User: A tryptophan sits in a strand of the target site, between a glutamine and an isoleucine. The protein is an NTP pyrophosphohydrolase from Chloroflexota, possibly just one domain of it.

Target: MDINQNKKIIASGGVIYRKNNGGEIIICHRTKTNLYALPKGKSENGENLENTALREVLEETGLQCKIIKSIGTIEYLVPQEGKYLPKEVTFFLMEIIGGNLENHDHEFDTVQWIEIQYAKSILTFESESDIVSRIIESESIT

Starting nanobody: QVQLVESGGGLVQAGGSLRLSCAASGSIFSNNGVGWYRQAPGKQRELVAAILNPDKIIYADSVKGRFTLSRDNAKNTVYLQMNSLKPEDTAVYYCNVKSFDNYWGQGTQVTVSS

What does the nanobody touch?

Reply: Its CDR2 loop lies against target Gln112 and Ile114, either side of Trp113, and helix residues Tyr118 and Ile122. CDR3 meets target Arg18, Glu24 and Trp113 itself. Numbering is sequential along each chain, with no antibody scheme. All structures and binding effects here are a prediction model's presumably reasonable guesses, not measurements.

User: The first mutation is L52G. Binder Leu52, in CDR2, rests on target Gln112 and Ile114. What happens?

Reply: The variant ranks far lower, and the model cannot place it confidently. Glycine probably leaves a hole where a hydrophobic side chain covered the strand. The starting design remains the baseline.

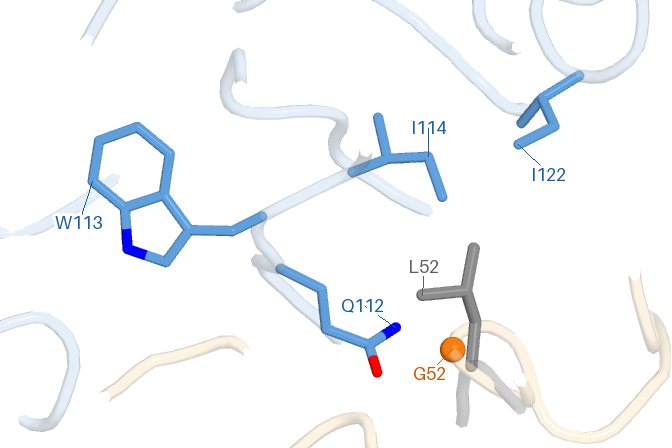
L52G near target Gln112 and Ile114, with old side chains gray, new ones orange and target residues blue. Here and below, any dashes link polar atoms that lie close in one sampled model; some don't hold up in repeat predictions, and the text doesn't count them.

User: What about L52V+S99G? Binder Ser99, in CDR3, has a backbone hydrogen bond to target Arg18.

Reply: This pair is predicted to strengthen binding and becomes the baseline. Val52 contacts target Ile114 and Ile122, while Gly99 makes backbone bonds to both Arg18 and Trp113. Some contacts go, including binder Lys98's salt bridge to target Glu115. Valine may fit the isoleucines better, or glycine may let the loop settle closer; the step cannot separate them.

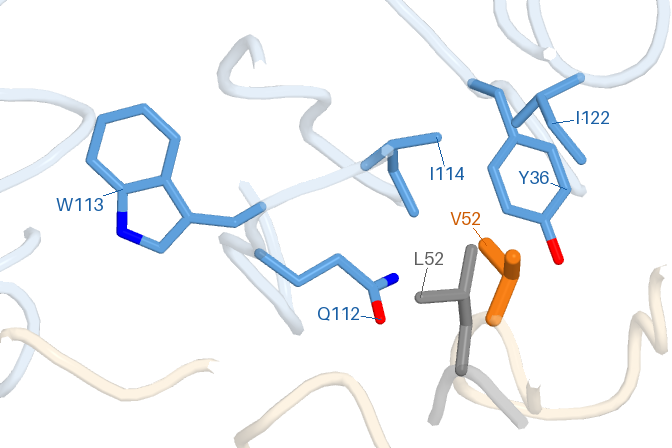
L52V beside target Ile114 and Ile122.

User: Next is I58M+K98S. Binder Ile58 lies against target Tyr118 and Ile122, and Lys98 lies along Trp113, forming a salt bridge with Glu24.

Reply: By the model, it is far less likely to bind, and no reliable pose emerges. Serine can supply neither lysine's charge nor its long carbon chain, though methionine may also fit the helix poorly.

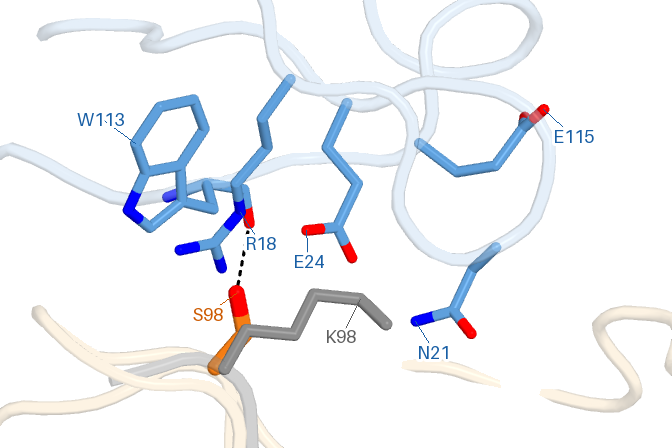
K98S near target Glu24 and Trp113.

User: And N31D+F100N? Binder Asn31, in CDR1, grazes target Val111. Phe100, in CDR3, touches target Leu63 and bonds to Arg18 through its backbone.

Reply: It ranks higher, so both mutations join the baseline. Binder Asn100 keeps the Arg18 bond and adds hydrogen bonds to the target's own Asn100 and the backbone of Leu101. Binder Asn102 also gains a bond to target Asn21. Asp31 remains peripheral, so an amide suiting that target loop is the likelier explanation, though it is not tested alone.

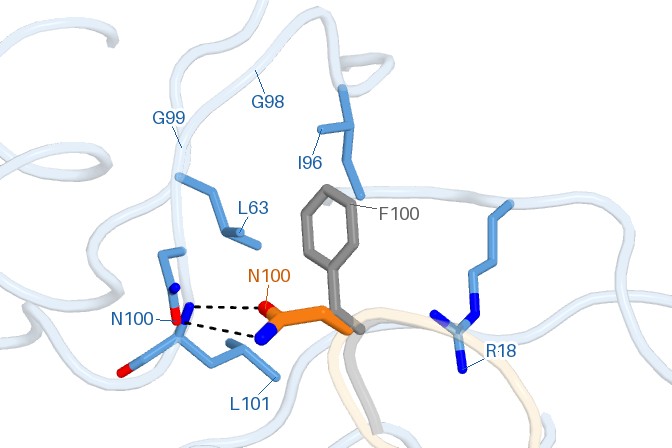
F100N among target Arg18, Leu63, Asn100 and Leu101.

User: How does N53L+P54M fare? In CDR2, Asn53 has a backbone bond to target Gln112, and Pro54 sits against His29.

Reply: Binding is predicted to weaken. Leu53 keeps the bond and touches many target residues, including Ile27, Tyr36 and Ile114, but Met54 only brushes His29, and binder Val52 loses target Ile122. The extra bulk or the missing proline may displace the loop.

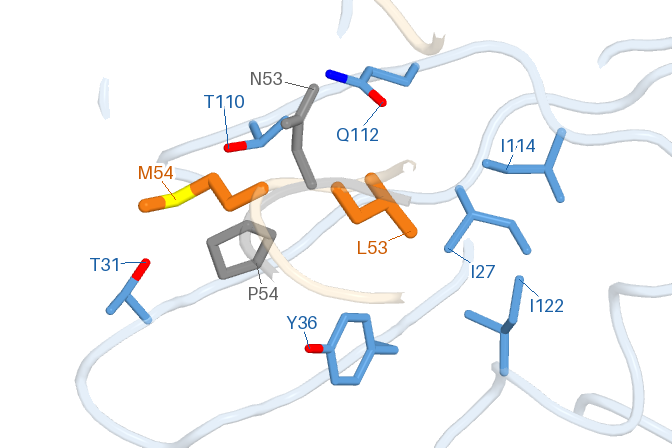
N53L+P54M near target Ile27, Tyr36 and Gln112.

User: Then N102K? Binder Asn102, in CDR3, touches target Asn20 and hydrogen-bonds to Asn21 and Glu24.

Reply: That ranks far lower. Lys102 finds no stable partner, and binder Lys98 loses its salt bridge to target Glu24. A nearby acid does not guarantee that lysine will help: this spot seems to need a short amide that both donates and accepts hydrogen bonds.

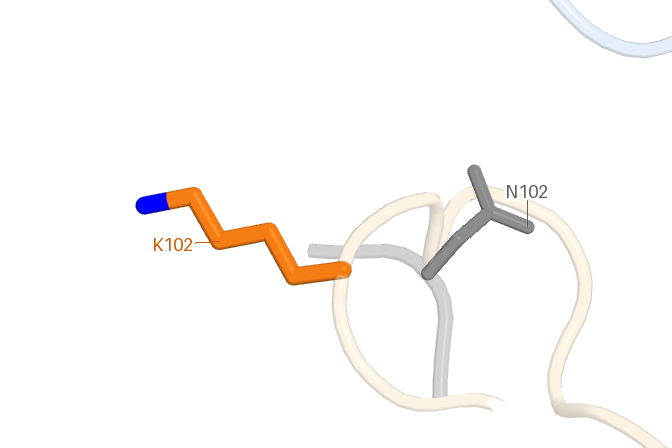
N102K, with no target residue close enough to be drawn.

User: What of V52G+K98L? Binder Val52 covers target Ile114 and Ile122, while Lys98 still meets Glu24 and Trp113.

Reply: The model finds it far less likely to bind and settles on no convincing pose. Glycine at 52 is already damaging alone, so the cost of losing lysine's charge cannot be read separately.

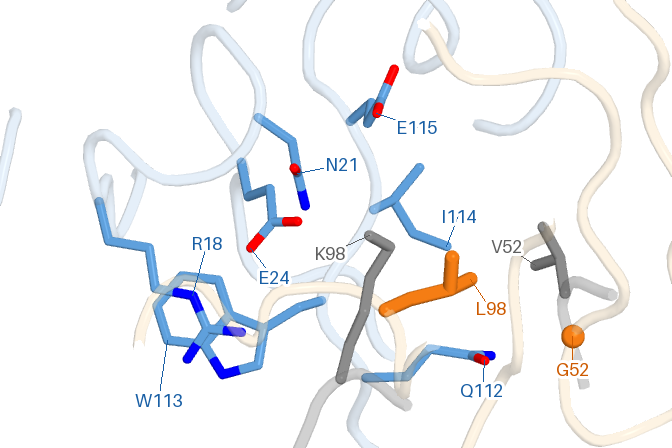
V52G+K98L near target Glu24, Trp113 and Ile114.

User: Consider N32Y+D55W. Binder Asn32, in CDR1, skims target Gln112, and Asp55, in CDR2, skims Tyr36.

Reply: The ranking is about the same, and the baseline stays. Tyr32 reaches target Leu101 and hydrogen-bonds to Glu102, while Trp55 stays at the fringe. These edge positions appear to tolerate large rings, but the contacts do not explain why nothing is gained.

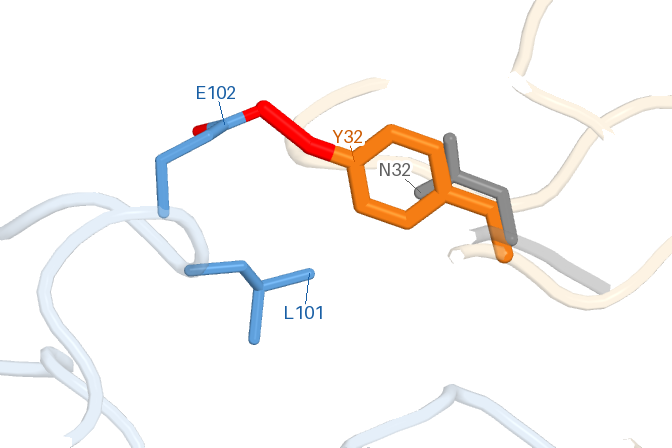
N32Y beside target Leu101 and Glu102.

User: And P54T+N100M? Binder Pro54 touches target His29, and binder Asn100 bonds to target Arg18, Asn100 and Leu101.

Reply: This variant ranks lower. Thr54 has no lasting target contact. Met100 keeps the backbone bond to Arg18 and touches Leu63 and the target loop, but cannot replace the amide's hydrogen bonds. Either loss could be responsible.

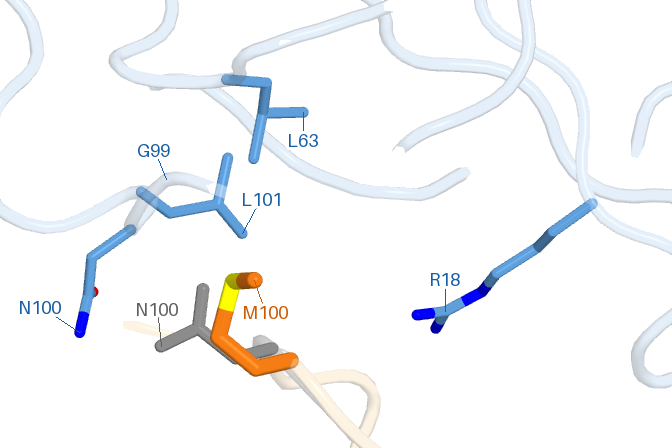
N100M among target Arg18, Leu63, Asn100 and Leu101.

User: What does I51P+V52L do? Binder Ile51 hardly reaches target Gln112, and Val52 sits on the two isoleucines.

Reply: It is predicted to weaken binding sharply, leaving no trustworthy pose. The starting design docks with Leu52, so proline is the stronger suspect. It removes a backbone hydrogen-bond donor and may distort the entry into CDR2.

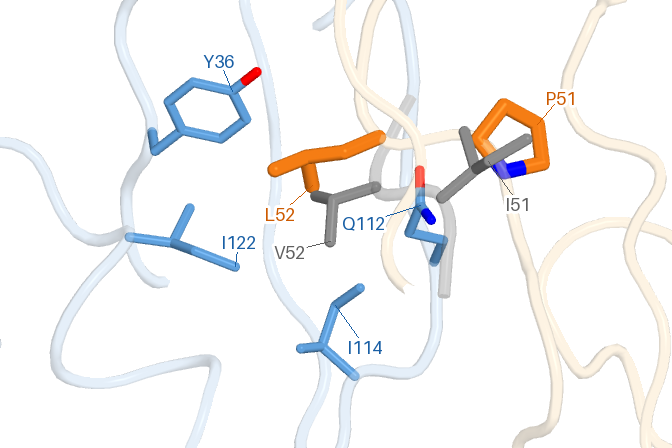
I51P+V52L near target Gln112, Ile114 and Ile122.

User: How about G33M? Binder Gly33, in CDR1, makes only glancing contact with target Gln112.

Reply: By the model, this design is more likely to bind, and it becomes the baseline. Met33 lies against target Ile114 and makes a backbone bond to Gln112, which also gains another hydrogen bond from binder Asn53. A side chain here plausibly fills a gap and steadies the loop against the strand.

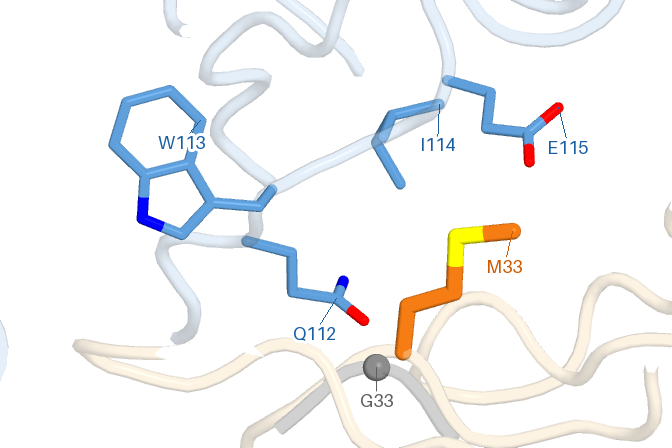
G33M beside target Gln112 and Ile114.

User: Now K56R+N100G. Binder Lys56, in CDR2, touches target Tyr36 and Ile122. Binder Asn100 by now bonds to target Glu102 as well.

Reply: The pair ranks far lower. Arg56 keeps lysine's contacts and adds bonds to the backbone of target Ser121 and Ile122, whereas Gly100 retains only the Arg18 bond. Losing the amide's network is the probable cause, although arginine's effect is not isolated.

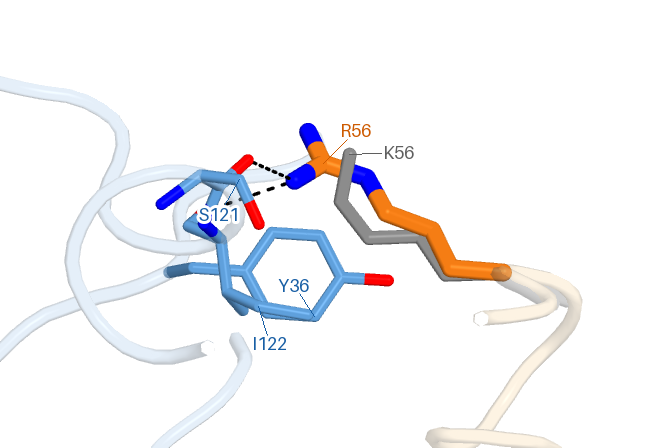
K56R beside target Tyr36, Ser121 and Ile122.

User: And N53L+P54N? Binder Asn53 holds target Gln112 through both backbone and side chain, and Pro54 still meets His29.

Reply: Predicted binding is much weaker. Leu53 again makes broad contact but cannot form the side-chain bond, and Asn54 trades target His29 for a bond to Thr31. Binder Asn102 also loses target Asn21. The added contacts apparently cannot make up for changing the Asn-Pro pair.

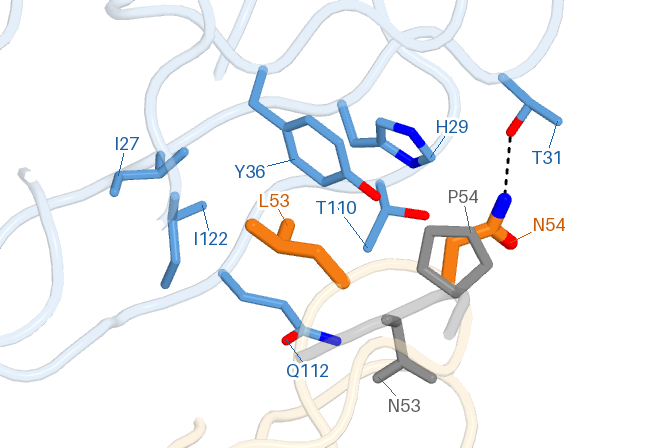
N53L+P54N near target His29, Thr31 and Gln112.

User: What happens with M33V, given that binder Met33 touches target Ile114 and bonds to Gln112?

Reply: It ranks about level, and Met33 stays. Val33 rests against target Gln112 without the backbone bond or the Ile114 contact. That suggests having a hydrophobic side chain here matters more than either particular interaction.

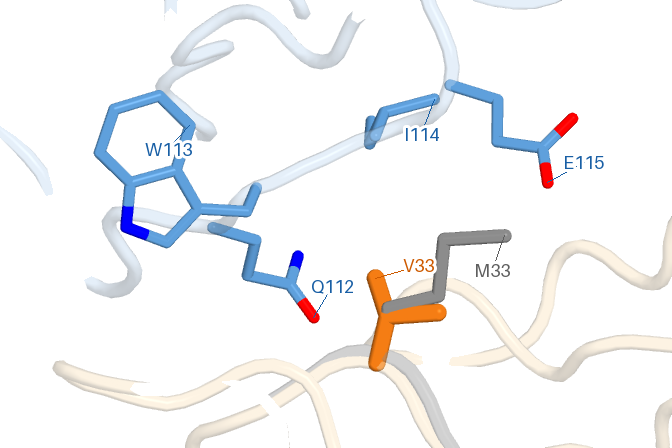
M33V beside target Gln112 and Ile114.

User: Take V52G+N53D. Binder Val52 contacts the target's isoleucine pair, and Asn53 bonds to Gln112.

Reply: The model rates it far less likely to bind and cannot dock it with confidence. This matches the other Gly52 variants, so it says little about aspartate at 53.

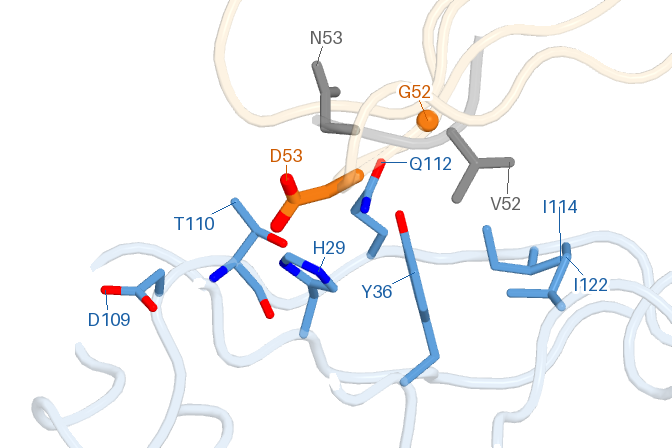
V52G+N53D near target Gln112, Ile114 and Ile122.

User: And S30D+D31S? In CDR1, Ser30 brushes target Thr110, and Asp31 brushes Val111 and Gln112.

Reply: Predicted binding is essentially unchanged, as is the baseline. The new residues make the same faint contacts, so moving the charge along this rim seems to matter little.

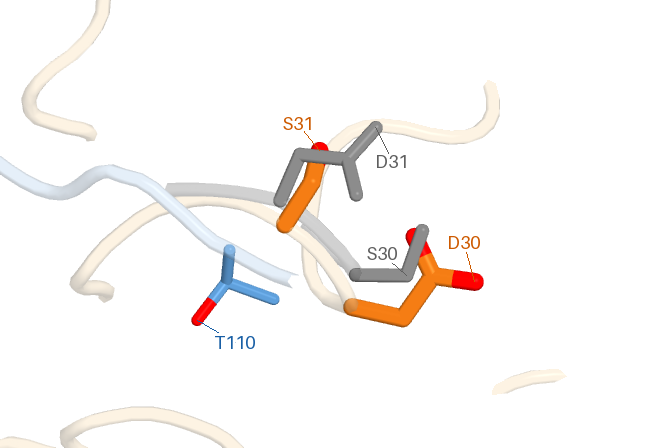
S30D+D31S near target Thr110.

User: What about P54I alone, replacing the binder proline that rests on target His29?

Reply: It ranks lower. Ile54 holds no consistent target contact, and binder Met33 and Asn53 lose their backbone bonds to Gln112, although Asp31 gains one. Proline probably helps by setting the loop's shape as well as by touching His29.

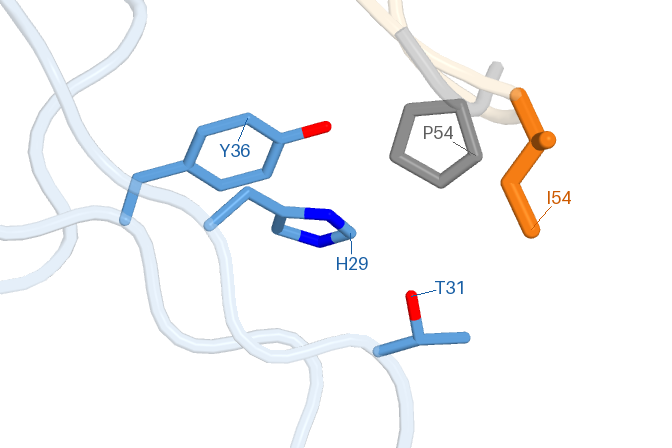
P54I near target His29, Thr31 and Tyr36.

User: Which design comes out best overall?

Reply: The one carrying N31D+G33M+L52V+S99G+F100N. It ranks far higher than the start, and its predicted interface is confident.

Final nanobody: QVQLVESGGGLVQAGGSLRLSCAASGSIFSDNMVGWYRQAPGKQRELVAAIVNPDKIIYADSVKGRFTLSRDNAKNTVYLQMNSLKPEDTAVYYCNVKGNDNYWGQGTQVTVSS

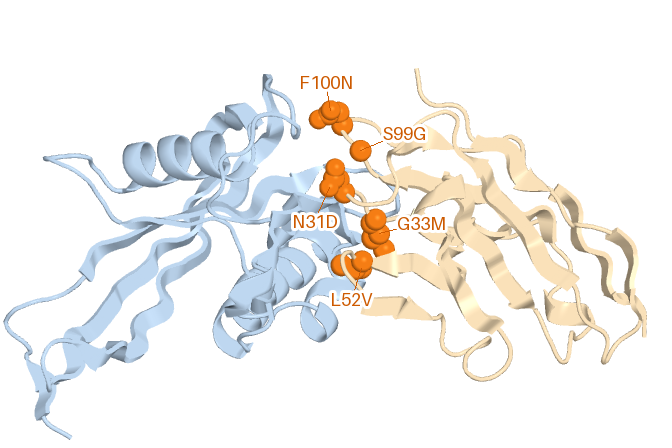
The final complex, with the target pale blue, the binder pale orange and side chains that differ from the start as orange spheres.

User: So what does this target want from a binder?

Reply: The predictions favor hydrophobic cover for target Ile114, Tyr118 and Ile122, supplied by binder Val52, Ile58 and Met33, with valine doing about as well at 33. Beside these, they favor binder Asn53 bonding to target Gln112 and Pro54 against His29.

In CDR3, they favor Gly99 making backbone bonds to target Arg18 and Trp113, and short amides at 100 and 102 for the target loops around Leu101 and Asn21. Binder Lys98 pairs with target Glu24 and seems worth keeping, though it is never changed alone. Framework Tyr37, Leu47 and Trp104 add contacts with target Glu115, Tyr118 and Asn21.

Binder positions 30 to 32 and 55 look tolerant. The predictions argue against glycine at 52, lysine at 102 and replacing Pro54. Less certainly, since these come only in pairs, they disfavor proline at 51, leucine at 53 and giving up the amide at 100.